The surface covered by this binder lies on a lipocalin-like domain-containing protein. It consists of neighboring β-strands, the loops beside them and an acidic helix near the C-terminus. The binder, an 89-residue minibinder, met this surface mainly with its third and fourth helices.

Target sequence: MKNLLKFSFLLILAATFAGCDDDKSYEDPGLEVSLYNISGTWKLESWNNGAALAEGSYVYIDLAYRNGKEFTIYQNLDSFGPRRITGSYNLYTDESLGSVIRGMYDYENGDWTHRYIIRNLFPDRMTWIATDNADNVSLYVRCDGIPQEILDQYKDQIDAEQDDEE

Starting binder sequence: GRLFGYSKDSTPEERKEAEEELLELIKEIAEEWNKEKGTNISLEEAKRIMGAEEGDLEFLLDLAEDFEDEEEYKKWLRRKLRRLYRANQ

In silico complex, binder last:
């Protein structure tokens, strides 16, 4: 009886050894790009293939998981000052490029200027590469949410959107 | 209706029917907005506010697959288009 358990344990251990042999040559492929896995709040960590953001600049993207795949971007990266921008996104698979995200802002001619290949998706980070410019590379890191001081700037917009939902 | 059943496998006729249904919803929502806000958005202006005609319609049609039922899609579409109209006032 007890000897049989020892043999069963050894078989389990041998299977785990096979997994361990791959660690040194193993590159983690990350997560499958899916609505669930990219959902939530992300902060831009670097852009243009590794450039840091200017001091005080930020970009946050919130990606909704269901019901229209809405996004909200909070940014002050450009010369127009801080802004909150909403829209909808879609994921699709390209035969050559793999997983691609496309978005449309909630304003006239709102197609994003670029579509982005999503690479290196992990629970805490992902990389976006413009389909039309391989040097346009952005690193996003997951965060707990939009800072309250940023949300406070847009209280009237957020309240108005909640009223539209009724 | 053809709108909710639209897919990439749809025939050209099915696509046209889905687009026509979507355009009727857009017109209805613009008319509701006009009555509520005292504006006069035409159907052509409402289509322009949506952005590129073919691109925007295809994008909106593709999103229908993400909804559990047609009424939730229509509710979302109304909210989305009202945001677009507000942003362009």
């Amino acid at each position: 009886m007890k000897n049989l358990l020892k043999f069963s344990f050894l078989l389990i251990l041998a299977a785990t050894f096979a997994g361990c042999d791959d660690d040194k040559s193993y590159e983690d492929p990350g997560l499958e790009v899916s609505l669930y896995n990219i959902s939530g709040t992300w902060k831009l960590e670097s852009w243009n293939n590794g450039a840091a953001l200017a001091e005080g600049s930020y970009v946050y993207i919130d990606l909704a998981y269901r019901n229209g795949k809405e996004f909200t971007i909070y940014q002050n990266l450009d010369s127009f000052g801080p802004r909150r921008i909403t829209g909808s996104y879609n994921l699709y698979t390209d035969e050559s490029l793999g997983s691609v995200i496309r978005g449309m802002y909630d304003y006239e001619n709102g197609d994003w200027t670029h579509r982005y290949i999503i690479r290196n998706l992990f629970p805490d980070r992902m990389t976006w590469i413009a389909t039309d410019n391989a040097d346009n590379v952005s690193l996003y890191v997951r965060c707990d949410g939009i800072p309250q001081e940023i949300l406070d700037q847009y209280k009237d917009q957020i309240d108005a959107e909640q009223d539209d939902e009724e | 209706g053809r709108l909710f059943g639209y897919s990439k496998d749809s025939t050209p006729e099915e696509r046209k029917e889905a687009e026509e249904e979507l355009l009727e919803l857009i017109k209805e929502i613009a008319e509701e907005w006009n009555k509520e806000k005292g504006t006069n958005i035409s159907l052509e202006e409402a289509k322009r506010i949506m952005g590129a005609e073919e691109g925007d319609l295809e994008f909106l049609l593709d999103l229908a697959e993400d909804f559990e039922d047609e009424e939730e899609y229509k509710k979302w579409l109304r909210r989305k288009l009202r945001r677009l109209y507000r942003a362009n006032q």

All the structures and binding outcomes described here came from computation, and none was measured.

In the starting model, binder F59 on helix 3 lay across target strand residues S88, Y89, N90, R102 and M104. On helix 4, binder R79, K80, R83 and R86 formed salt bridges with target carboxylates, among them E70, D106, E161 and D164. Each mutant was made from the best design so far, called the baseline, and compared with it.

The predicted effect of K80S on binding was detrimental. In helix 4, the lysine had formed a salt bridge with target D106 and hydrogen bonds to target S88 and the G87 backbone. Serine is uncharged and probably too short to reach these partners. The mutant could not be placed on the target with confidence, and the starting design remained the baseline.

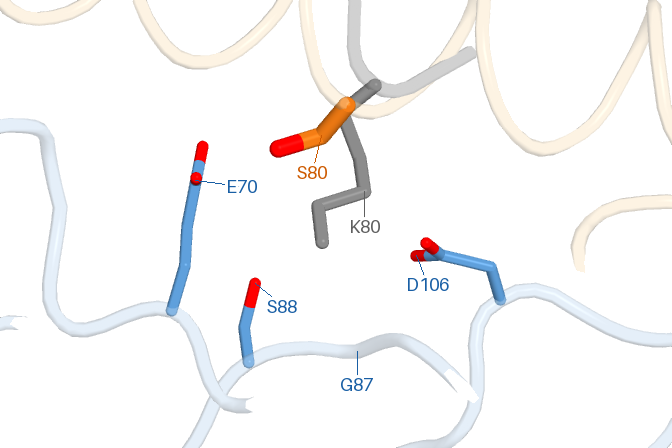
K80S, with the old side chain in gray, the new one in orange and target residues E70, G87, S88 and D106 in blue. The close-ups each come from a single predicted structure, whose polar contacts are dashed; the discussion ignores those that don't recur across predictions.

With R15K, predicted binding improved. This helix 1 position made no steady contact with the target as either arginine or lysine, and the exchange preserved its charge. Binder R86 gained packing against target D164, but that distant change offered no clear explanation for the result. R15K entered the baseline.

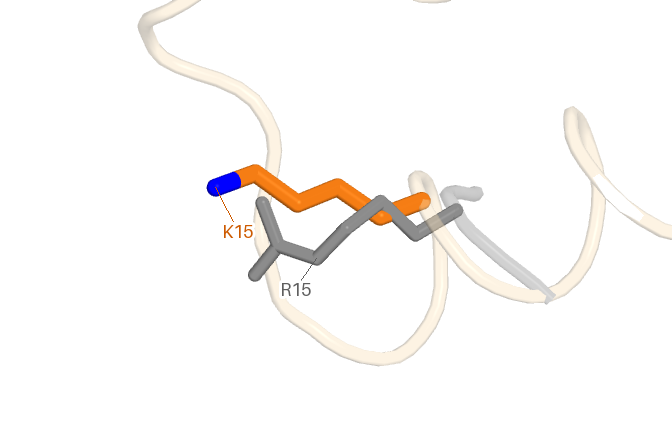
R15K, with no target residue near enough to be drawn.

Relative to the new baseline, R78M seemed to disfavor complex formation in the model. Neither side chain at this helix 4 position held a steady target contact. Elsewhere, binder R82 gained packing on target D164, while the hydrogen bond from binder K80 to target S88 and some packing by binder R48 and R86 were lost. Removing a positive charge near an acidic surface may have been the cost, and the mutation was dropped.

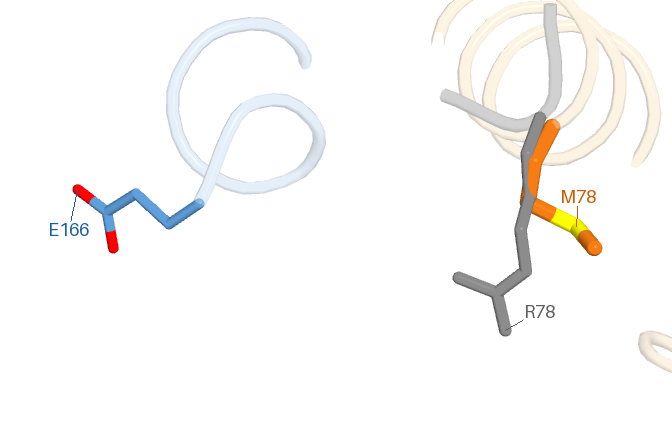
R78M, shown with target E166.

Given R86F, predicted binding to the target dropped sharply. Near the end of helix 4, the arginine had formed a salt bridge with target D164 and a hydrogen bond to the backbone of target A160. A phenyl ring can supply neither, which probably explains why no reliable complex emerged. R86 was kept.

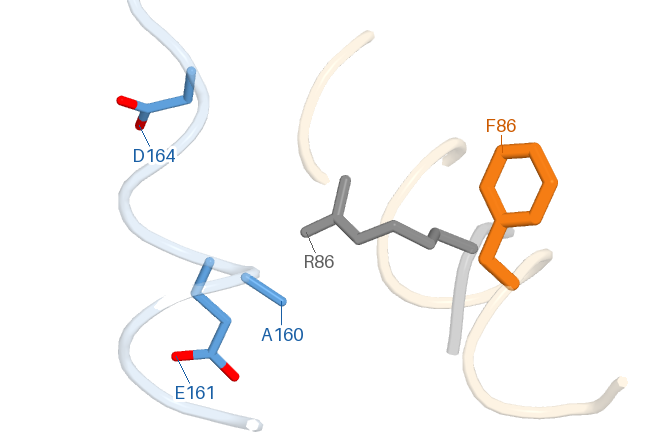
R86F, shown with target A160, E161 and D164.

The computed effect of L63W was roughly neutral. The helix 3 leucine had rested on target S88, whereas the larger indole spread over target Y89, N90 and R102 through M104. The binder shifted, gaining a salt bridge from its D66 to target R102 but losing packing by its R48 and D56. The gains and losses apparently offset each other, and the baseline was unchanged.

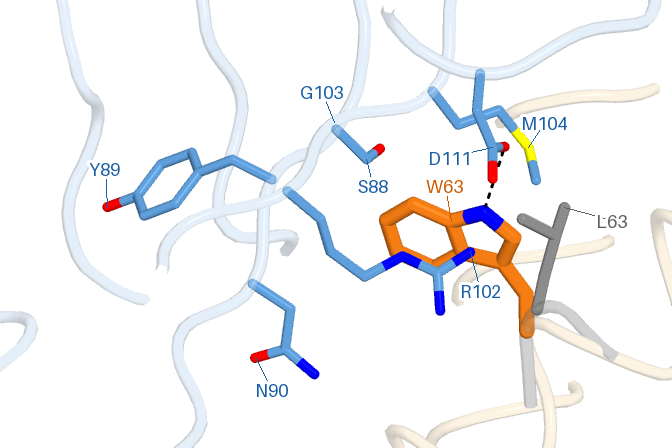
L63W, with the old binder laid onto the new pose, near target S88, Y89, N90, R102 and M104.

With L63D, modelled binding worsened. The aspartate traded the leucine's packing on target S88 for a salt bridge with target K69 and a hydrogen bond to target N90. These looked attractive, but a carboxylate must shed water to enter an interface, and the new bonds may not have repaid that cost. Leucine stayed.

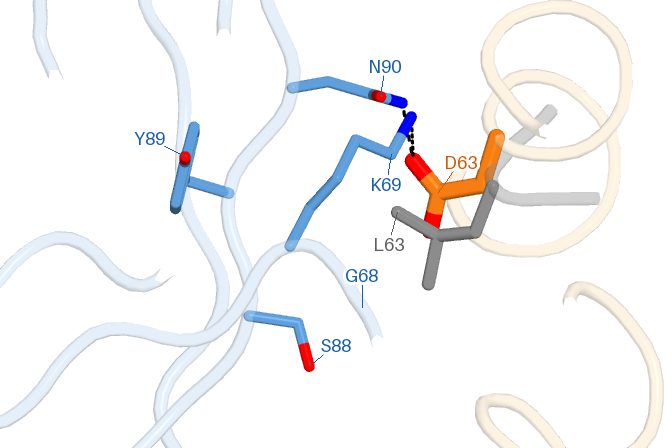
L63D, shown with target K69, S88 and N90.

Compared with the baseline, R78E was predicted to disfavor complex formation. Position 78 again made no steady target contact. Binder R83 gained a salt bridge with target D106, but binder K80 lost its hydrogen bond to target S88, as it had with methionine. Both replacements removed a positive charge, suggesting that the arginine helped at a distance or steadied its neighbors. It was retained.

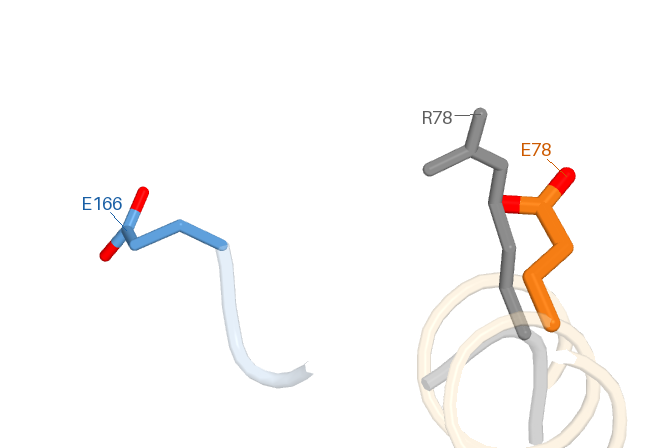
R78E, shown with target E166.

Given L60Y, predicted binding rose markedly. The leucine in helix 3 had made no steady contact, but the longer tyrosine reached target M104, and binder L63 gained packing on target N90. Aromatic rings pack well against methionine's flexible, sulfur-containing side chain, so the tyrosine plausibly extended the nonpolar patch around binder F59. The baseline now carried R15K/L60Y.

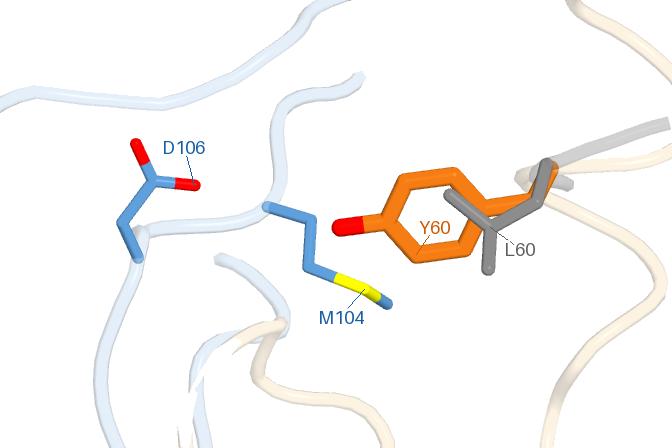
L60Y, shown with target M104 and D106.

The effect of D62E/L84K on predicted binding was about neutral. In helix 3, the aspartate had only grazed target N90, and the glutamate only grazed target N90 and R102. In helix 4, the lysine preserved the leucine's packing on target D106 and added a hydrogen bond to that residue's backbone. Binder A87 and N88 also reached target D106, but the extra contacts brought no net advantage, and neither mutation was carried forward.

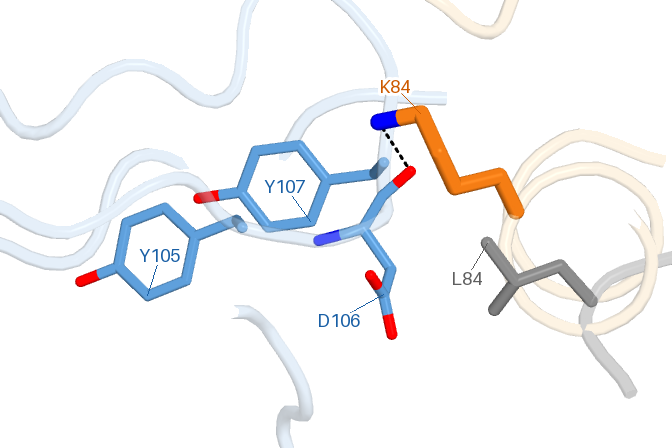
L84K, shown with target Y105, D106 and Y107.

With A87L, expected binding held about level. The alanine near the end of helix 4 had no steady partner, while the leucine reached target D106. Binder I49, R79 and R82 gained contacts, and binder R48 lost its packing on target E108. A nonpolar contact with an aspartate at the rim may be worth little, and the baseline stayed as it was.

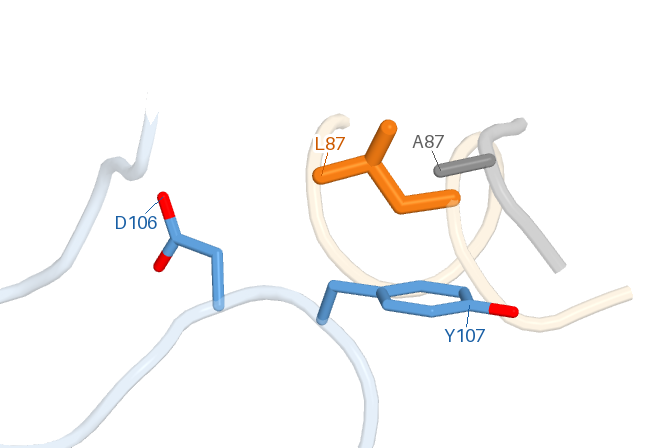
A87L, with the old binder laid onto the new pose, near target D106 and Y107.

Relative to the baseline, E54L/R82T strongly disfavored the modelled complex. Binder E54, in a loop, had brushed target N109, and binder R82, in helix 4, had brushed target D164. Neither replacement made a steady contact. Such small losses did not account for so large a decline. Exposing a leucine, removing a positive charge or placing β-branched threonine in a helix could each have contributed, but the mutations were not tested separately. Both were discarded.

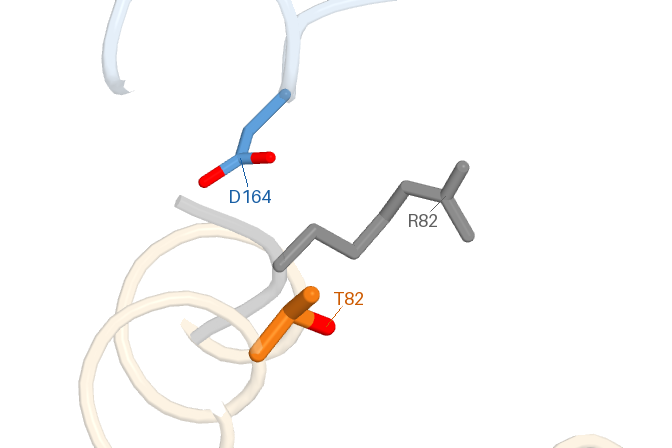
R82T, shown with target D164.

Given K80W, computed binding fell steeply. The tryptophan packed broadly against target G87, S88 and M104 through D106, but gave up the lysine's salt bridge with target D106 and hydrogen bond to target S88. Since a small side chain and a large one had both fared poorly here, the likely requirement was a positive charge on a long, flexible arm. K80 remained.

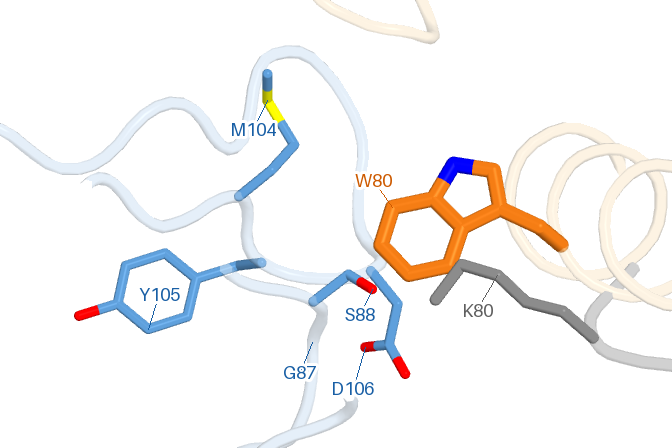
K80W, shown with target G87, S88, M104, Y105 and D106.

The predicted effect of F59Y was strongly detrimental. In helix 3, the phenylalanine had lain across target S88 through N90 and R102 through M104. Tyrosine adds only a hydroxyl, yet the mutant had no dependable placement on the target. The site may have been too snug for that group or lacked a hydrogen-bonding partner for it. Phenylalanine was kept.

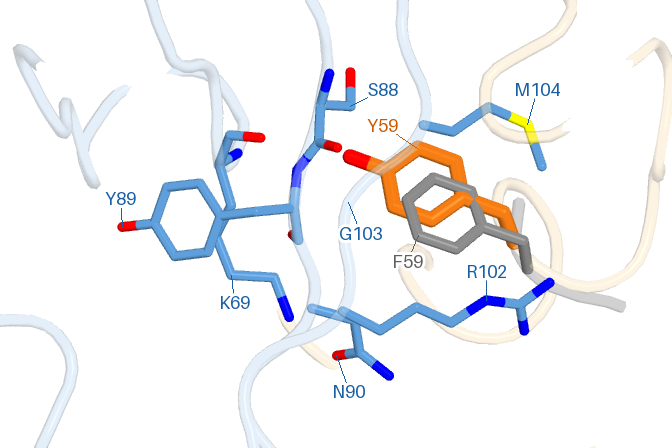
F59Y, with the mutant laid onto the earlier design's pose, near target S88, Y89, N90, R102 and M104.

With L84Y, predicted binding worsened considerably. The tyrosine packed on target Y107 in place of the leucine's partner, target D106. Binder K80 gained packing on target D106, while binder L63 lost its contact with target N90. Leucine and, in the double mutant, lysine had both stayed against target D106, so the rigid ring may have fitted this spot poorly and disturbed the binder's seating. The mutation was not adopted.

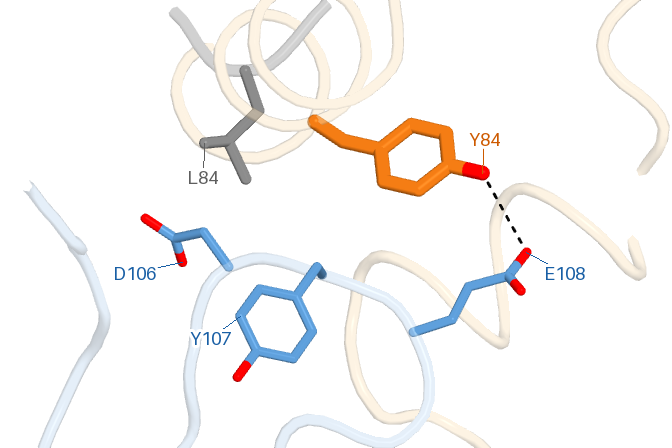
L84Y, shown with target D106, Y107 and E108.

Against the baseline, L63P was predicted to disfavor complex formation strongly. The leucine had by now been packing on target K69 and N90, whereas proline made no steady contact. Nearby, binder D66 lost its salt bridge with target K69 and instead bonded to the backbone of target R66. Proline lacks the amide hydrogen that a helix needs, so it probably distorted helix 3 as well as removing a nonpolar contact. L63 stayed.

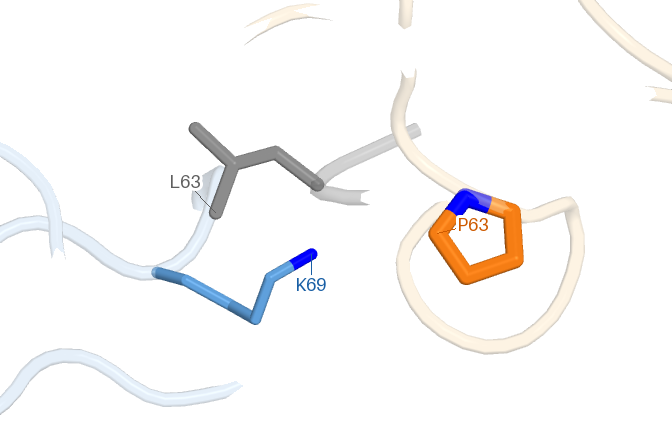
L63P, with the old binder laid onto the new pose, near target K69.

Given F59L, modelled binding dropped sharply. Leucine kept the position hydrophobic, but it is smaller than phenylalanine and has no flat face to lay across the target strands around S88 and M104. No confident arrangement of the complex was found, suggesting that shape mattered here as well as hydrophobicity. The baseline kept F59.

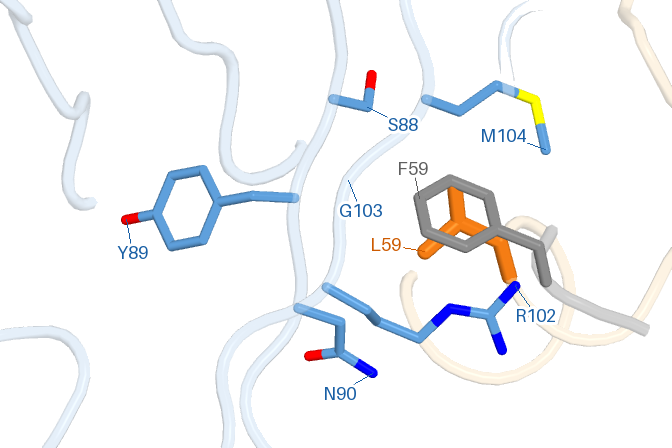
F59L, shown with target S88, Y89, N90, R102, G103 and M104.

The computed effect of M50Q/F59I was severely detrimental. Binder M50, in helix 2, had made only glancing contact with target M104 and Y105, while binder F59 had covered the strands. The double mutant again lacked a credible placement. Loss of the phenyl ring was the likelier cause, given the other substitutions at position 59, although a contribution from the glutamine could not be excluded. Neither mutation was kept.

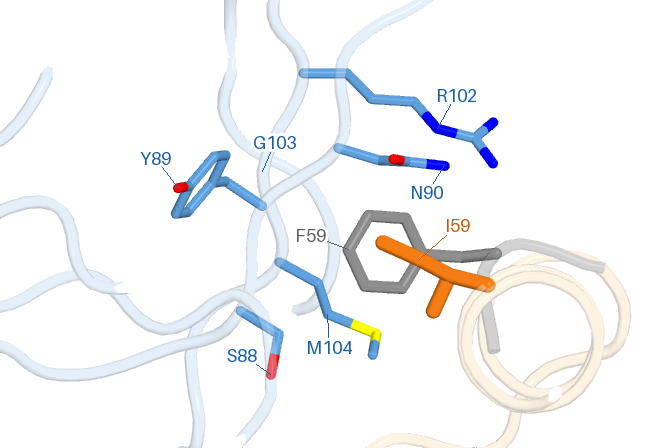
F59I, shown with target S88, Y89, N90, R102, G103 and M104.

With D56Q/A87L, predicted binding improved. The helix 3 aspartate had formed a salt bridge with target R102 but also sat near the like charge of target D111. Glutamine gave up both interactions and packed on target M104. Leucine at position 87 again reached target D106, and new salt bridges joined binder K37 to target D163 and binder R79 to target E165. A87L alone had been neutral on this baseline, which pointed to D56Q, perhaps through relief of repulsion, although the two mutations may have acted together. Both were carried forward.

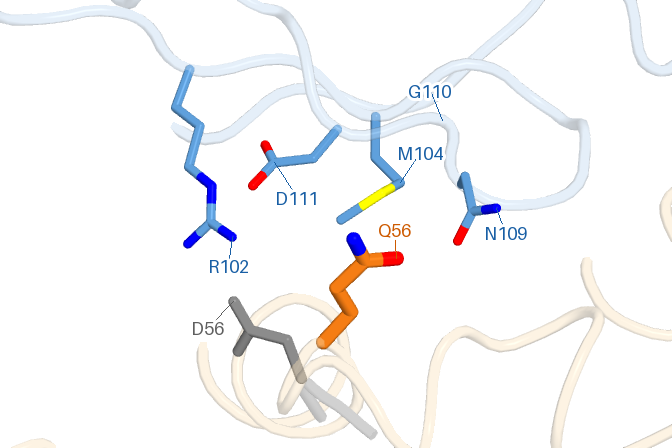
D56Q, shown with target R102, M104 and D111.

The best design overall was therefore R15K/D56Q/L60Y/A87L. Its predicted binding was far better than that of the starting design, and its interface was modelled with confidence.

Final binder sequence: GRLFGYSKDSTPEEKKEAEEELLELIKEIAEEWNKEKGTNISLEEAKRIMGAEEGQLEFYLDLAEDFEDEEEYKKWLRRKLRRLYRLNQ

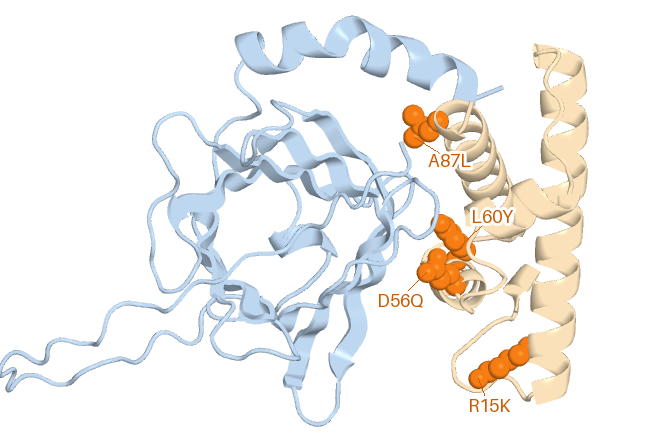
The whole final complex, with the target in pale blue, the binder in pale orange and the side chains that differ from the start as orange spheres.

Taken together, the predictions favored a binder that brought aromatic packing to the target's strands and positive charge to its acidic residues. On helix 3, they favored phenylalanine specifically at position 59, lying across target S88, Y89 and R102 through M104, with tyrosine at position 60 against target M104. Position 63 suited a sizable hydrophobic side chain, either leucine or tryptophan. Neutral glutamine at position 56, near target D111, was favored in combination with leucine at 87.

On helix 4, the predictions favored long, basic side chains: K80 for target D106 and S88, R86 for target D164, and R78 at the periphery. Binder R79 and R83 also formed salt bridges with target E70 and the acidic helix, but were never varied, and R82 was replaced only in a double mutant. Position 84 suited leucine against target D106 and appeared to tolerate lysine.

The changes to avoid, according to the predictions, were replacing binder F59 even with a close relative, removing the positive charge at 78, 80 or 86, and placing aspartate or proline at 63 or tyrosine at 84. Added contacts alone did not ensure better predicted binding, particularly when they came at the expense of a well-matched charge or a close-fitting nonpolar side chain.